Scientist: An arginine near the C-terminus stands out at this site, within reach of both antibody chains. The target is RNA-binding protein S4 from Actinomycetes, possibly just one domain: MRTPQPPQDVPIREEPIRIGQFLKLAGLAEDGVHAREILEAGEVTVNGTPEHRRGAQLRRGDVVSVAGRSVRPA

The starting antibody Fv, numbered sequentially along each chain, is: VH: EVQLQQSGAELVRAGSSVKMSCKASGYTFTDYAINWVKQRPGQGLEWIGYILTSSGLTKYNEKFKGKTTLTVDKSSSTAYMQLRSLTSEDSAVYFCARQRRPDSGPIFAYWGQGTTLTVSS VL: DISMTQGTSSLSARLGDRVTISCRASQDINNYLNWYQQKPDGTVSLLIYYASNLQSGVPSRFSGSGSGTDYSLTISTLEQEDIATYFCQQAYLQIVTFGGGTKLEIK

Co-folded model of the target and the binder:
């Protein structure tokens, strides 16, 4: 039986937040260029579905994952 | 059976570069990042960074940026780490590691045997 | 960055003793804490993940406990094969950090 790790909550000031900004805020991307690279390469999922667009919008409760590390806006 | 087989010990001159390898077997290589860890003699473990094996994209511990380059060769299921401008501070054992599950985060369930690097002056 | 502090760098105990190794985080890490064993030959293996879950194949004499900033690894009955160095590791932030290690020796 799988034991999935719970997502780590990352506080945001307001929703929606753009995924590129959120990746930087959560420490999954170092800067905007890095965020674009991992998004375009298909390395980022939102609620289990690949997301390629830096401007995609997130709301509290969405789960964002890179390299198995999951975070969510809270 | 998951295995990470690392390249052999290296003795290199200060100021040069070295490239070591980590060959993966027993699983789908592109499903997991490869993480790298440094251990100086008699000291603890330091996380260097990871490489996303599907895309080749990397994330580094800030301490190791500029020192370290991570790459992969998907056709041979092999990850590489290159260290540049070597000093005695780079003398250490270097491990590659894979996380427990694709979704587990950095829980390192599988480790290579380590590569010992000795930097001579 | 989160720093991880292990209470002692070395510990001596007798075969059969109950041994507890401590680990403290500089901030709350919400049970994102793993334990590793490094044998004298350098081999590293995972013992405990997410504070208290025992990795497959690890003997039941090992257990993990704690929460918040304070965590412990316990060996209920020390055996010869448990001579090793033990590291805690936080997985809360995207930058992975390890404790300094606790070397366990038989006296």
């Amino acid at each position: 039986m799988r034991t999935p790790q719970p997502p780590q909550d990352v506080p945001i000031r307001e929703e929606p937040i753009r995924i590129g900004q959120f990746l930087k805020l959560a420490g999954l991307a170092e800067d905007g260029v890095h965020a674009r690279e991992i998004l375009e390469a298909g390395e980022v999922t939102v609620n289990g579905t690949p997301e390629h667009r830096r401007g995609a919008q997130l709301r509290r409760g969405d789960v964002v994952s890179v390299a198995g590390r999951s975070v969510r806006p809270a | 059976e998951v295995q990470l087989q690392q390249s052999g010990a290296e003795l290199v001159r200060a100021g040069s570069s070295v490239k070591m390898s980590c060959k993966a077997s027993g699983y789908t290589f592109t499903d997991y990042a490869i993480n790298w860890v440094k251990q100086r003699p008699g000291q603890g473990l330091e996380w260097i960074g990871y490489i996303l094996t599907s895309s080749g994209l990397t994330k580094y511990n800030e301490k190791f940026k500029g020192k370290t380059t991570l790459t992969v060769d998907k056709s041979s299921s092999t990850a590489y780490m290159q260290l540049r401008s070597l000093t005695s501070e780079d003398s250490a054992v270097y491990f590659c590691a894979r996380q427990r599950r694709p979704d587990s985060g950095p829980i390192f369930a599988y480790w290579g045997q380590g590569t010992t690097l000795t930097v001579s002056s | 960055d989160i720093s991880m502090t292990q209470g002692t760098s070395s510990l001596s105990a007798r075969l059969g003793d109950r041994v507890t190794i401590s680990c403290r985080a500089s901030q709350d890490i919400n049970n994102y804490l793993n334990w590793y064993q490094q044998k004298p030959d350098g081999t590293v293996s995972l013992l405990i993940y997410y504070a208290s879950n025992l990795q497959s194949g690890v003997p039941s004499r090992f257990s993990g406990s704690g929460s918040g900033t304070d965590y412990s690894l316990t060996i209920s009955t020390l055996e010869q094969e448990d001579i090793a160095t033990y590291f805690c590791q936080q997985a809360y932030l995207q930058i992975v950090t390890f404790g300094g290690g606790t070397k366990l020796e038989i006296k």

Colleague: That is target Arg69, lying against heavy Tyr50 and light Gln94. Every structure and binding effect here is computed, and would take experiments to confirm.

Scientist: The start is our first reference. Heavy Leu57 rests against target Glu37 and Ile38. Is heavy p.Leu57Ile predicted to leave binding intact?

Colleague: Yes, essentially untouched. Isoleucine meets the same residues, so this helix surface seems to accept either shape. The reference keeps leucine.

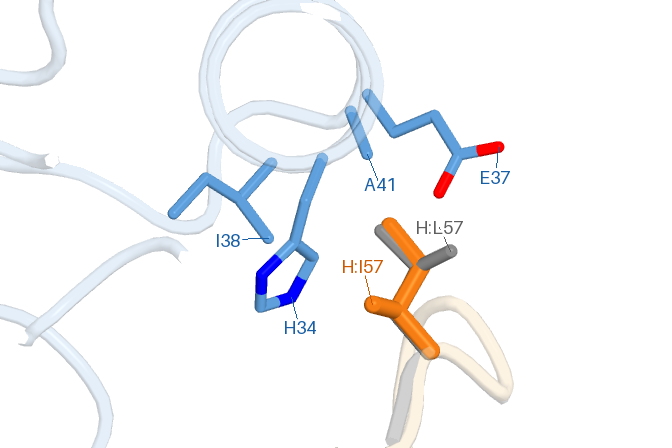
Heavy p.Leu57Ile near target Glu37 and Ile38, with the old side chain gray, the new one orange and target residues blue. Each close-up shows one of several predicted models, with close polar atoms joined by dashes; the description keeps to bonds found in a majority of the models.

Scientist: Heavy Arg101 lies against target Arg2. After heavy p.Arg101Gly, how well is the antibody expected to bind?

Colleague: Probably better than before, and this becomes the reference. Glycine makes no lasting contact, while heavy Asn35 and the light Gln94 backbone gain hydrogen bonds to target Arg69. Relieving repulsion between two positive charges is the likely benefit.

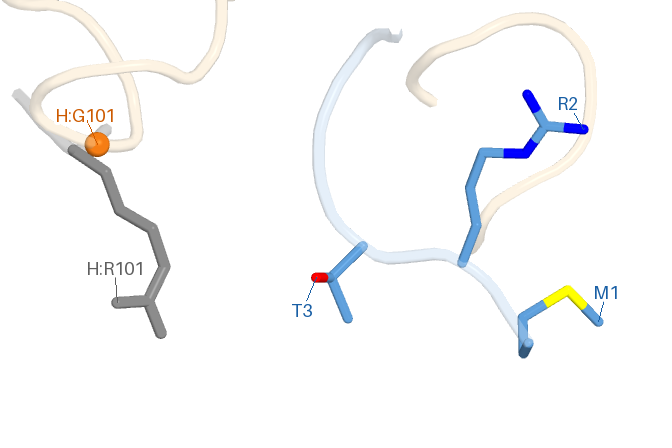
Heavy p.Arg101Gly near target Met1, Arg2 and Thr3.

Scientist: The next step combines heavy p.Ala33Leu, p.Ser55Lys and p.Leu57Phe. Ala33 grazes target Ala67, Ser55 hydrogen-bonds to target Glu43 through backbone and side chain, and Leu57 sits on the helix. Is this variant predicted to be the better binder?

Colleague: No, predicted far worse, with no reliable placement on the target. Three larger side chains may crowd the interface, and lysine may not reproduce serine's close bonding, but their effects can't be separated.

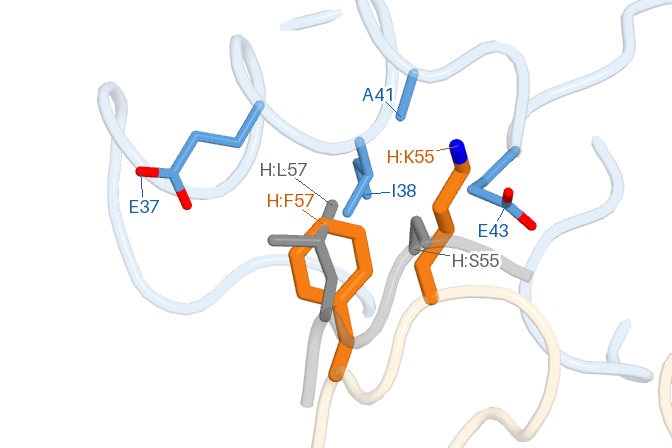
Heavy p.Leu57Phe and p.Ser55Lys near target Glu37, Ile38 and Glu43.

Scientist: Light Tyr49, in the framework, brushes target Arg2 and Thr3. True or false: light p.Tyr49Phe would boost predicted affinity.

Colleague: False; predicted affinity goes down. Phenylalanine holds no steady contact, and heavy Lys59 loses its hydrogen bond to the target Gly27 backbone. The contacts don't explain how removing a hydroxyl has that distant effect.

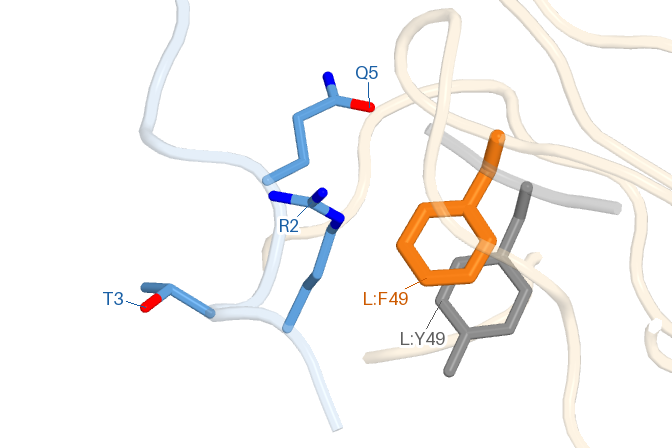
Light p.Tyr49Phe near target Arg2, Thr3 and Gln5.

Scientist: Take heavy p.Leu52Ala with light p.Tyr50Lys and p.Tyr92Leu. Leu52 nestles against target Glu43 and Ala67, light Tyr50 covers target Pro6, and Tyr92 meets target Gln8 through packing and a backbone hydrogen bond. Does modelled binding survive?

Colleague: No, it is severely impaired, and no convincing complex emerges. Shrinking a leucine and removing two rings plausibly strips away too much packing, though no single replacement can be blamed.

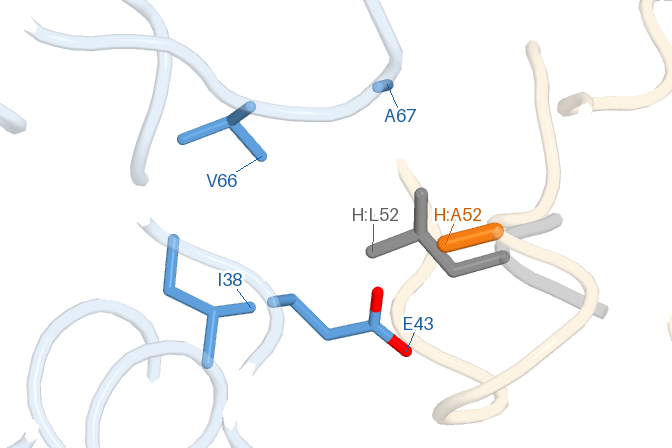
Heavy p.Leu52Ala, laid onto the reference pose, near target Glu43 and Ala67.

Scientist: Light Tyr32 lies against target Gln5 and Gln8 and hydrogen-bonds to the backbone of Pro6 and Pro7. Light Tyr50 covers that Pro6, and heavy Phe108 skims target Arg69. What is expected after light p.Tyr32Ile and p.Tyr50Asn with heavy p.Phe108Val?

Colleague: Probably much weaker binding, with no dependable pose. Aromatic rings stack well on prolines, and isoleucine lacks tyrosine's hydroxyl, so the hold on the target's N-terminal stretch may fail. That is an inference about the group.

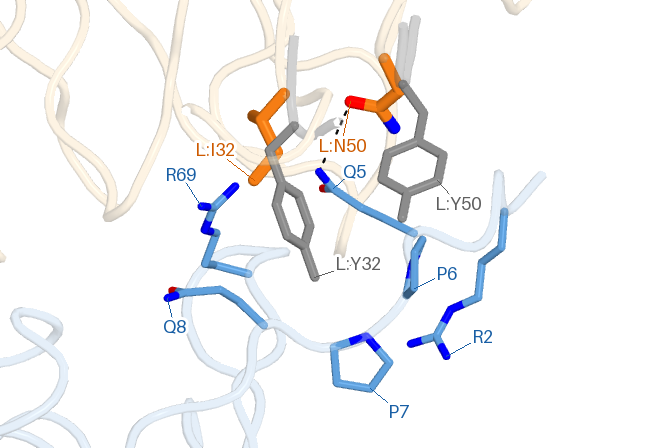
Light p.Tyr32Ile and p.Tyr50Asn near target Gln5, Pro6, Pro7 and Gln8.

Scientist: Now heavy p.Lys59Ala with light p.Tyr49His and p.Ala91Leu. Lys59 bonds to the target Gly27 backbone, Tyr49 brushes target Arg2 and Thr3, and Ala91 grazes target Gln5. Is this predicted to bind better?

Colleague: No, predicted worse. Ala59 and His49 make no stable contact, although the Leu91 backbone bonds to target Gln8. Losing the lysine's bond could contribute, as could losing Tyr49.

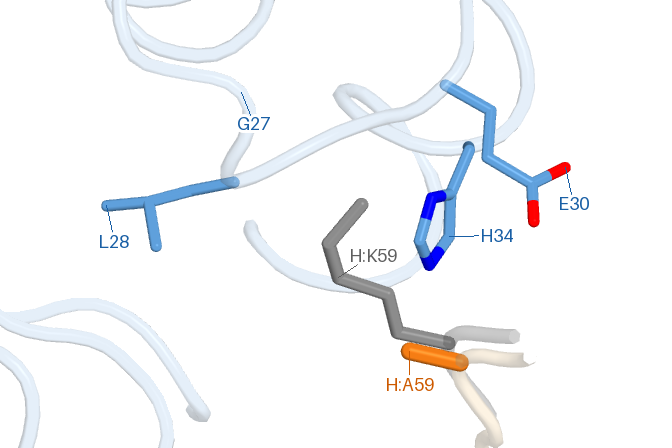
Heavy p.Lys59Ala near target Gly27, Leu28 and Glu30.

Scientist: Light Gln94 presses on target Gly27 and Leu28, and its backbone bonds to target Arg69. True or false: light p.Gln94Ser would raise computed affinity.

Colleague: False; computed affinity falls. Serine bonds to the Gly27 backbone but gives up the packing. Arg69 loses its contacts with heavy Asn35 and Tyr50, and bonds instead to the backbone of light Ala91 and Tyr92. Glutamine's length may help keep that arginine seated.

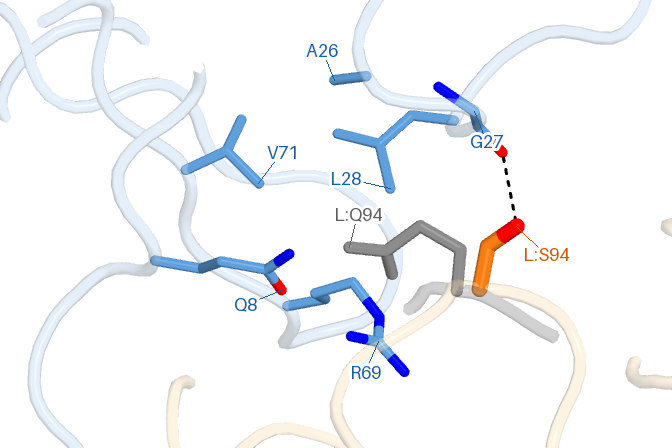
Light p.Gln94Ser near target Gly27, Leu28 and Arg69.

Scientist: Consider heavy p.Asp103Gly and p.Ile107Phe with light p.Tyr32Leu. Both heavy residues graze target Gln5, Asp103 also target Gly68, while Tyr32 holds target Gln5 through Gln8. Is binding predicted to stay intact?

Colleague: No, it is badly impaired, with no trustworthy arrangement of the complex. Leucine cannot supply Tyr32's side-chain hydrogen bonds, a plausible cause, but the heavy replacements may matter too.

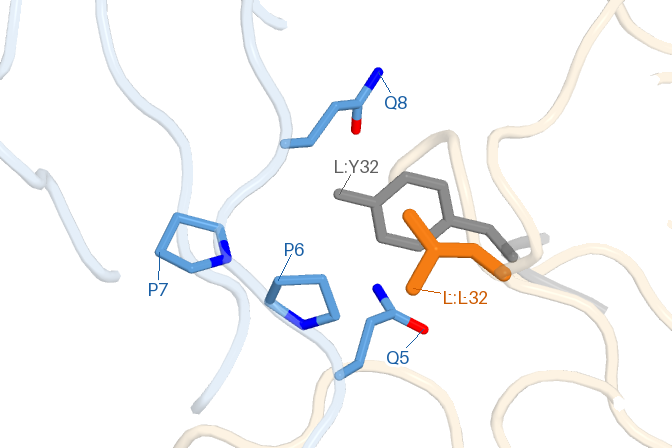
Light p.Tyr32Leu, laid onto the reference pose, near target Gln5 through Gln8.

Scientist: In the third heavy loop, Pro102 and Ser104 skim target Gly68, Ser104 also target Gln5, and Phe108 skims target Arg69. How well should it bind after heavy p.Pro102Ser, p.Ser104Gly and p.Phe108Trp?

Colleague: Probably better than before, and all three enter the reference. The new residues remain marginal contacts, but heavy Asp103 now packs against target Pro4 and heavy Ile107 against target Gln5, while heavy Asn35 loses its Arg69 bond. A more flexible loop may settle better, though the credit belongs to the set.

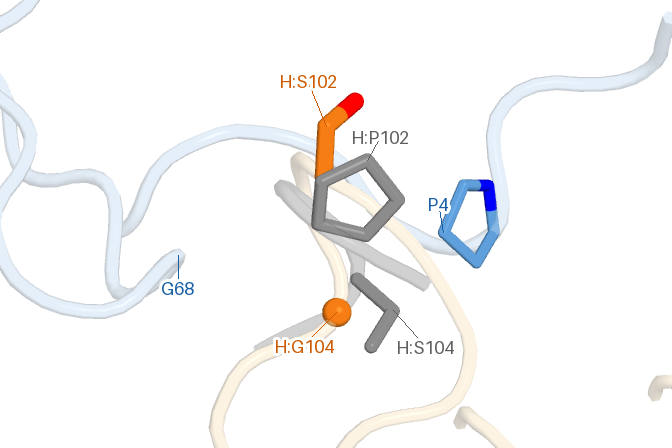
Heavy p.Ser104Gly and p.Pro102Ser near target Pro4 and Gly68.

Scientist: Heavy Leu52 still sits against target Glu43 and Ala67. Is heavy p.Leu52Ile predicted to make the better binder?

Colleague: No, predicted worse. Isoleucine keeps both contacts, and heavy Ser54 even gains a hydrogen bond to Glu43, so the contacts don't account for it. Branching nearer the backbone may fit poorly here.

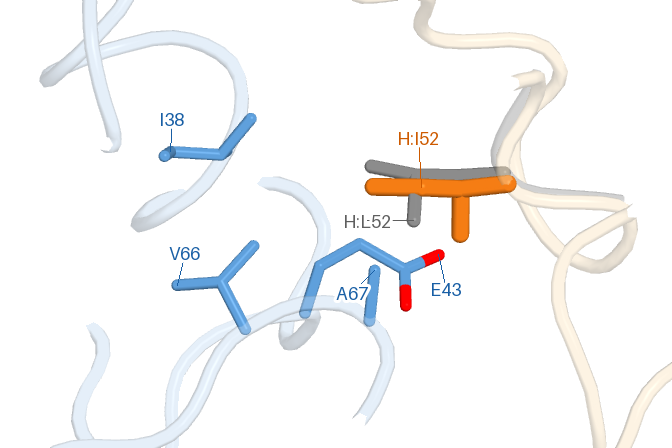
Heavy p.Leu52Ile near target Ile38, Glu43 and Ala67.

Scientist: Heavy Ser54 only just reaches target Glu43. True or false: heavy p.Ser54Asn would boost modelled affinity.

Colleague: False; modelled affinity stays about level. Asparagine makes equally faint contact, suggesting room for either small polar residue. The reference keeps serine.

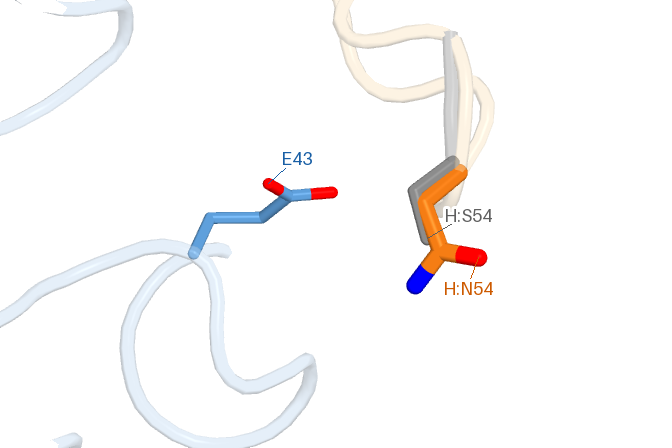
Heavy p.Ser54Asn beside target Glu43.

Scientist: Next come heavy p.Arg100Ser and light p.Tyr50Phe and p.Gln94Asn. Arg100 brushes target Pro4, light Tyr50 covers target Gln5 and Pro6, and Gln94 engages target Gly27, Leu28 and Arg69. Is predicted binding preserved?

Colleague: No, it drops sharply. Ser100 grazes target Arg2, Phe50 keeps the packing, and Asn94 reaches all three partners, bonding to Gly27 and Arg69. But the pose shifts: heavy Lys59 gains packing on target Glu30, heavy Tyr50 leaves target Ala67, and light Tyr32 loses its bond to target Pro6. The combination apparently keeps local contacts at the expense of overall fit.

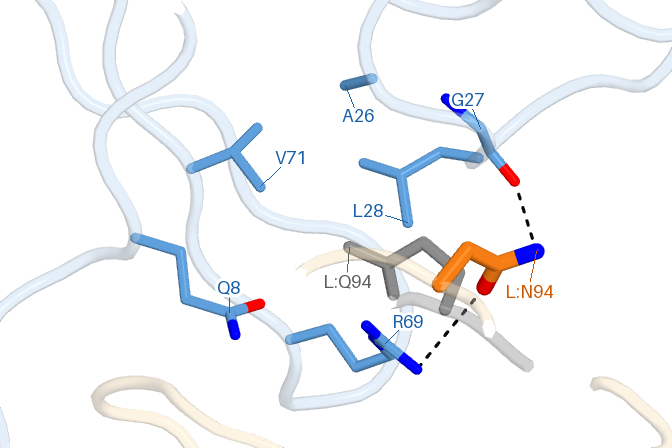
Light p.Gln94Asn near target Gly27, Leu28 and Arg69.

Scientist: Heavy Tyr50 lies across target Ala67 and Arg69. After heavy p.Tyr50Asp, what binding is expected?

Colleague: Probably far poorer than before, with no credible pose. Aspartate could in principle pair with arginine, but this spot seems to need the ring's broad surface, and partly burying a charge is costly.

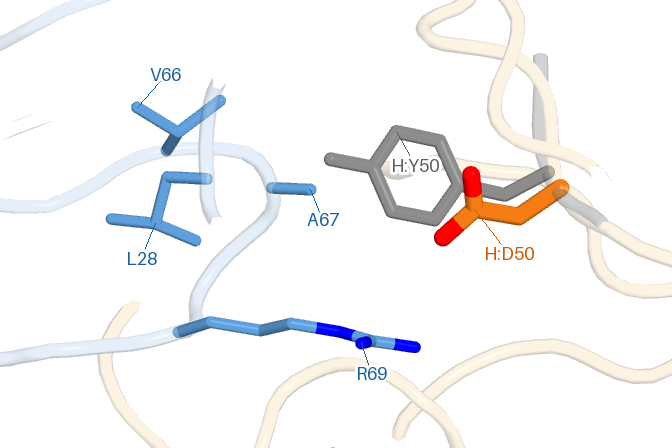
Heavy p.Tyr50Asp, laid onto the reference pose, near target Ala67 and Arg69.

Scientist: Back to light Gln94, against target Gly27 and Leu28 and bonded to Arg69. Is the light p.Gln94Thr variant predicted to be better?

Colleague: No, predicted worse. Threonine only skims those residues and target Ala26, and heavy Tyr50 loses its packing on Arg69. As with serine, a shorter side chain seems to disturb the arginine's surroundings.

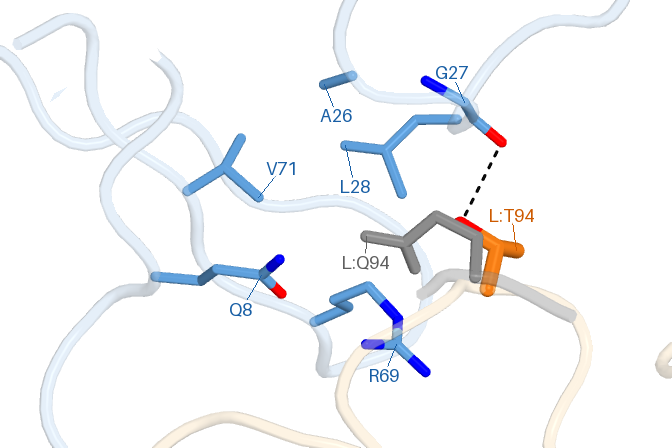
Light p.Gln94Thr near target Ala26, Gly27, Leu28 and Arg69.

Scientist: Heavy Gln99 lightly touches target Ala67 and Gly68. True or false: heavy p.Gln99Leu would increase predicted affinity.

Colleague: False; predicted affinity falls steeply. Leucine packs against Gly68, heavy Ser54 gains a bond to target Glu43, and heavy Asp103 moves from target Pro4 to Gln5. But heavy Tyr50 loses target Arg69, and heavy Thr58 loses its backbone bond to target His34. The polar glutamine may support the loop's shape.

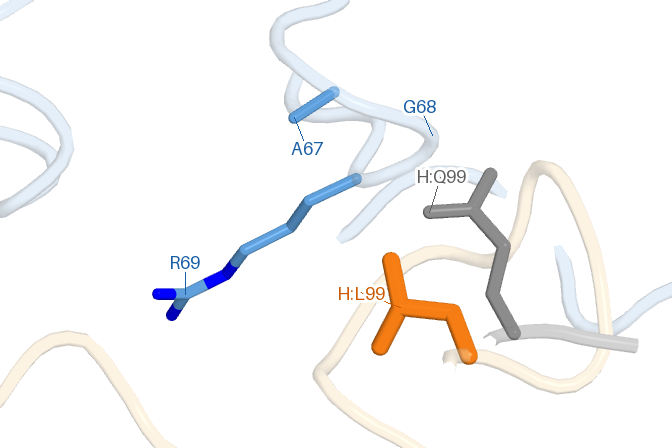
Heavy p.Gln99Leu near target Ala67, Gly68 and Arg69.

Scientist: Which design comes out best?

Colleague: The reference carrying heavy p.Arg101Gly, p.Pro102Ser, p.Ser104Gly and p.Phe108Trp. It is predicted to bind far better than the start, with a confidently modelled interface: VH: EVQLQQSGAELVRAGSSVKMSCKASGYTFTDYAINWVKQRPGQGLEWIGYILTSSGLTKYNEKFKGKTTLTVDKSSSTAYMQLRSLTSEDSAVYFCARQRGSDGGPIWAYWGQGTTLTVSS VL: DISMTQGTSSLSARLGDRVTISCRASQDINNYLNWYQQKPDGTVSLLIYYASNLQSGVPSRFSGSGSGTDYSLTISTLEQEDIATYFCQQAYLQIVTFGGGTKLEIK

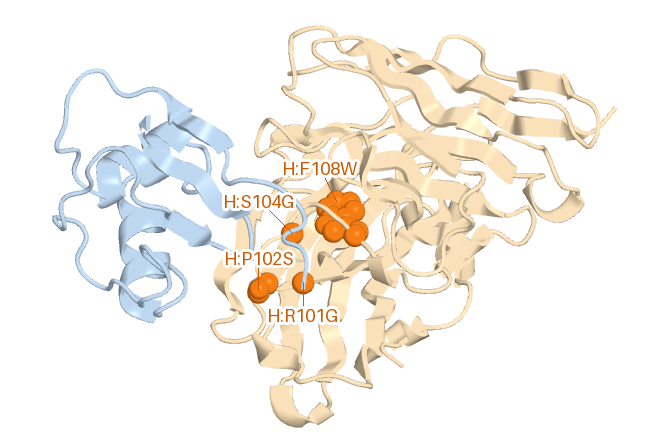
The final complex, with the target pale blue, the antibody pale orange and side chains differing from the start as orange spheres.

Scientist: So what does this target want from a binder?

Colleague: The predictions favor an aromatic ring at heavy 50 against target Ala67 and Arg69, with a long polar glutamine at light 94 alongside. They favor keeping light Tyr32, Tyr49 and Tyr50 along the target's proline-rich N-terminal stretch, although only Tyr49 is replaced alone. Around target Glu43 they favor leucine at heavy 52 and, less certainly, hydrogen-bonding serine at heavy 55. Heavy Lys59 bonds to target Gly27, and heavy Lys65, which no step replaces, forms a salt bridge with target Glu30. Heavy 54 and 57 tolerate the conservative replacements tried.

The predicted gains come from the third heavy loop, with small residues at 101, 102 and 104 and tryptophan at 108, the latter three judged only together. The things to avoid are a positive charge facing target Arg2, aspartate at heavy 50, leucine at heavy 99, a shorter side chain at light 94, and removing several interface rings at once.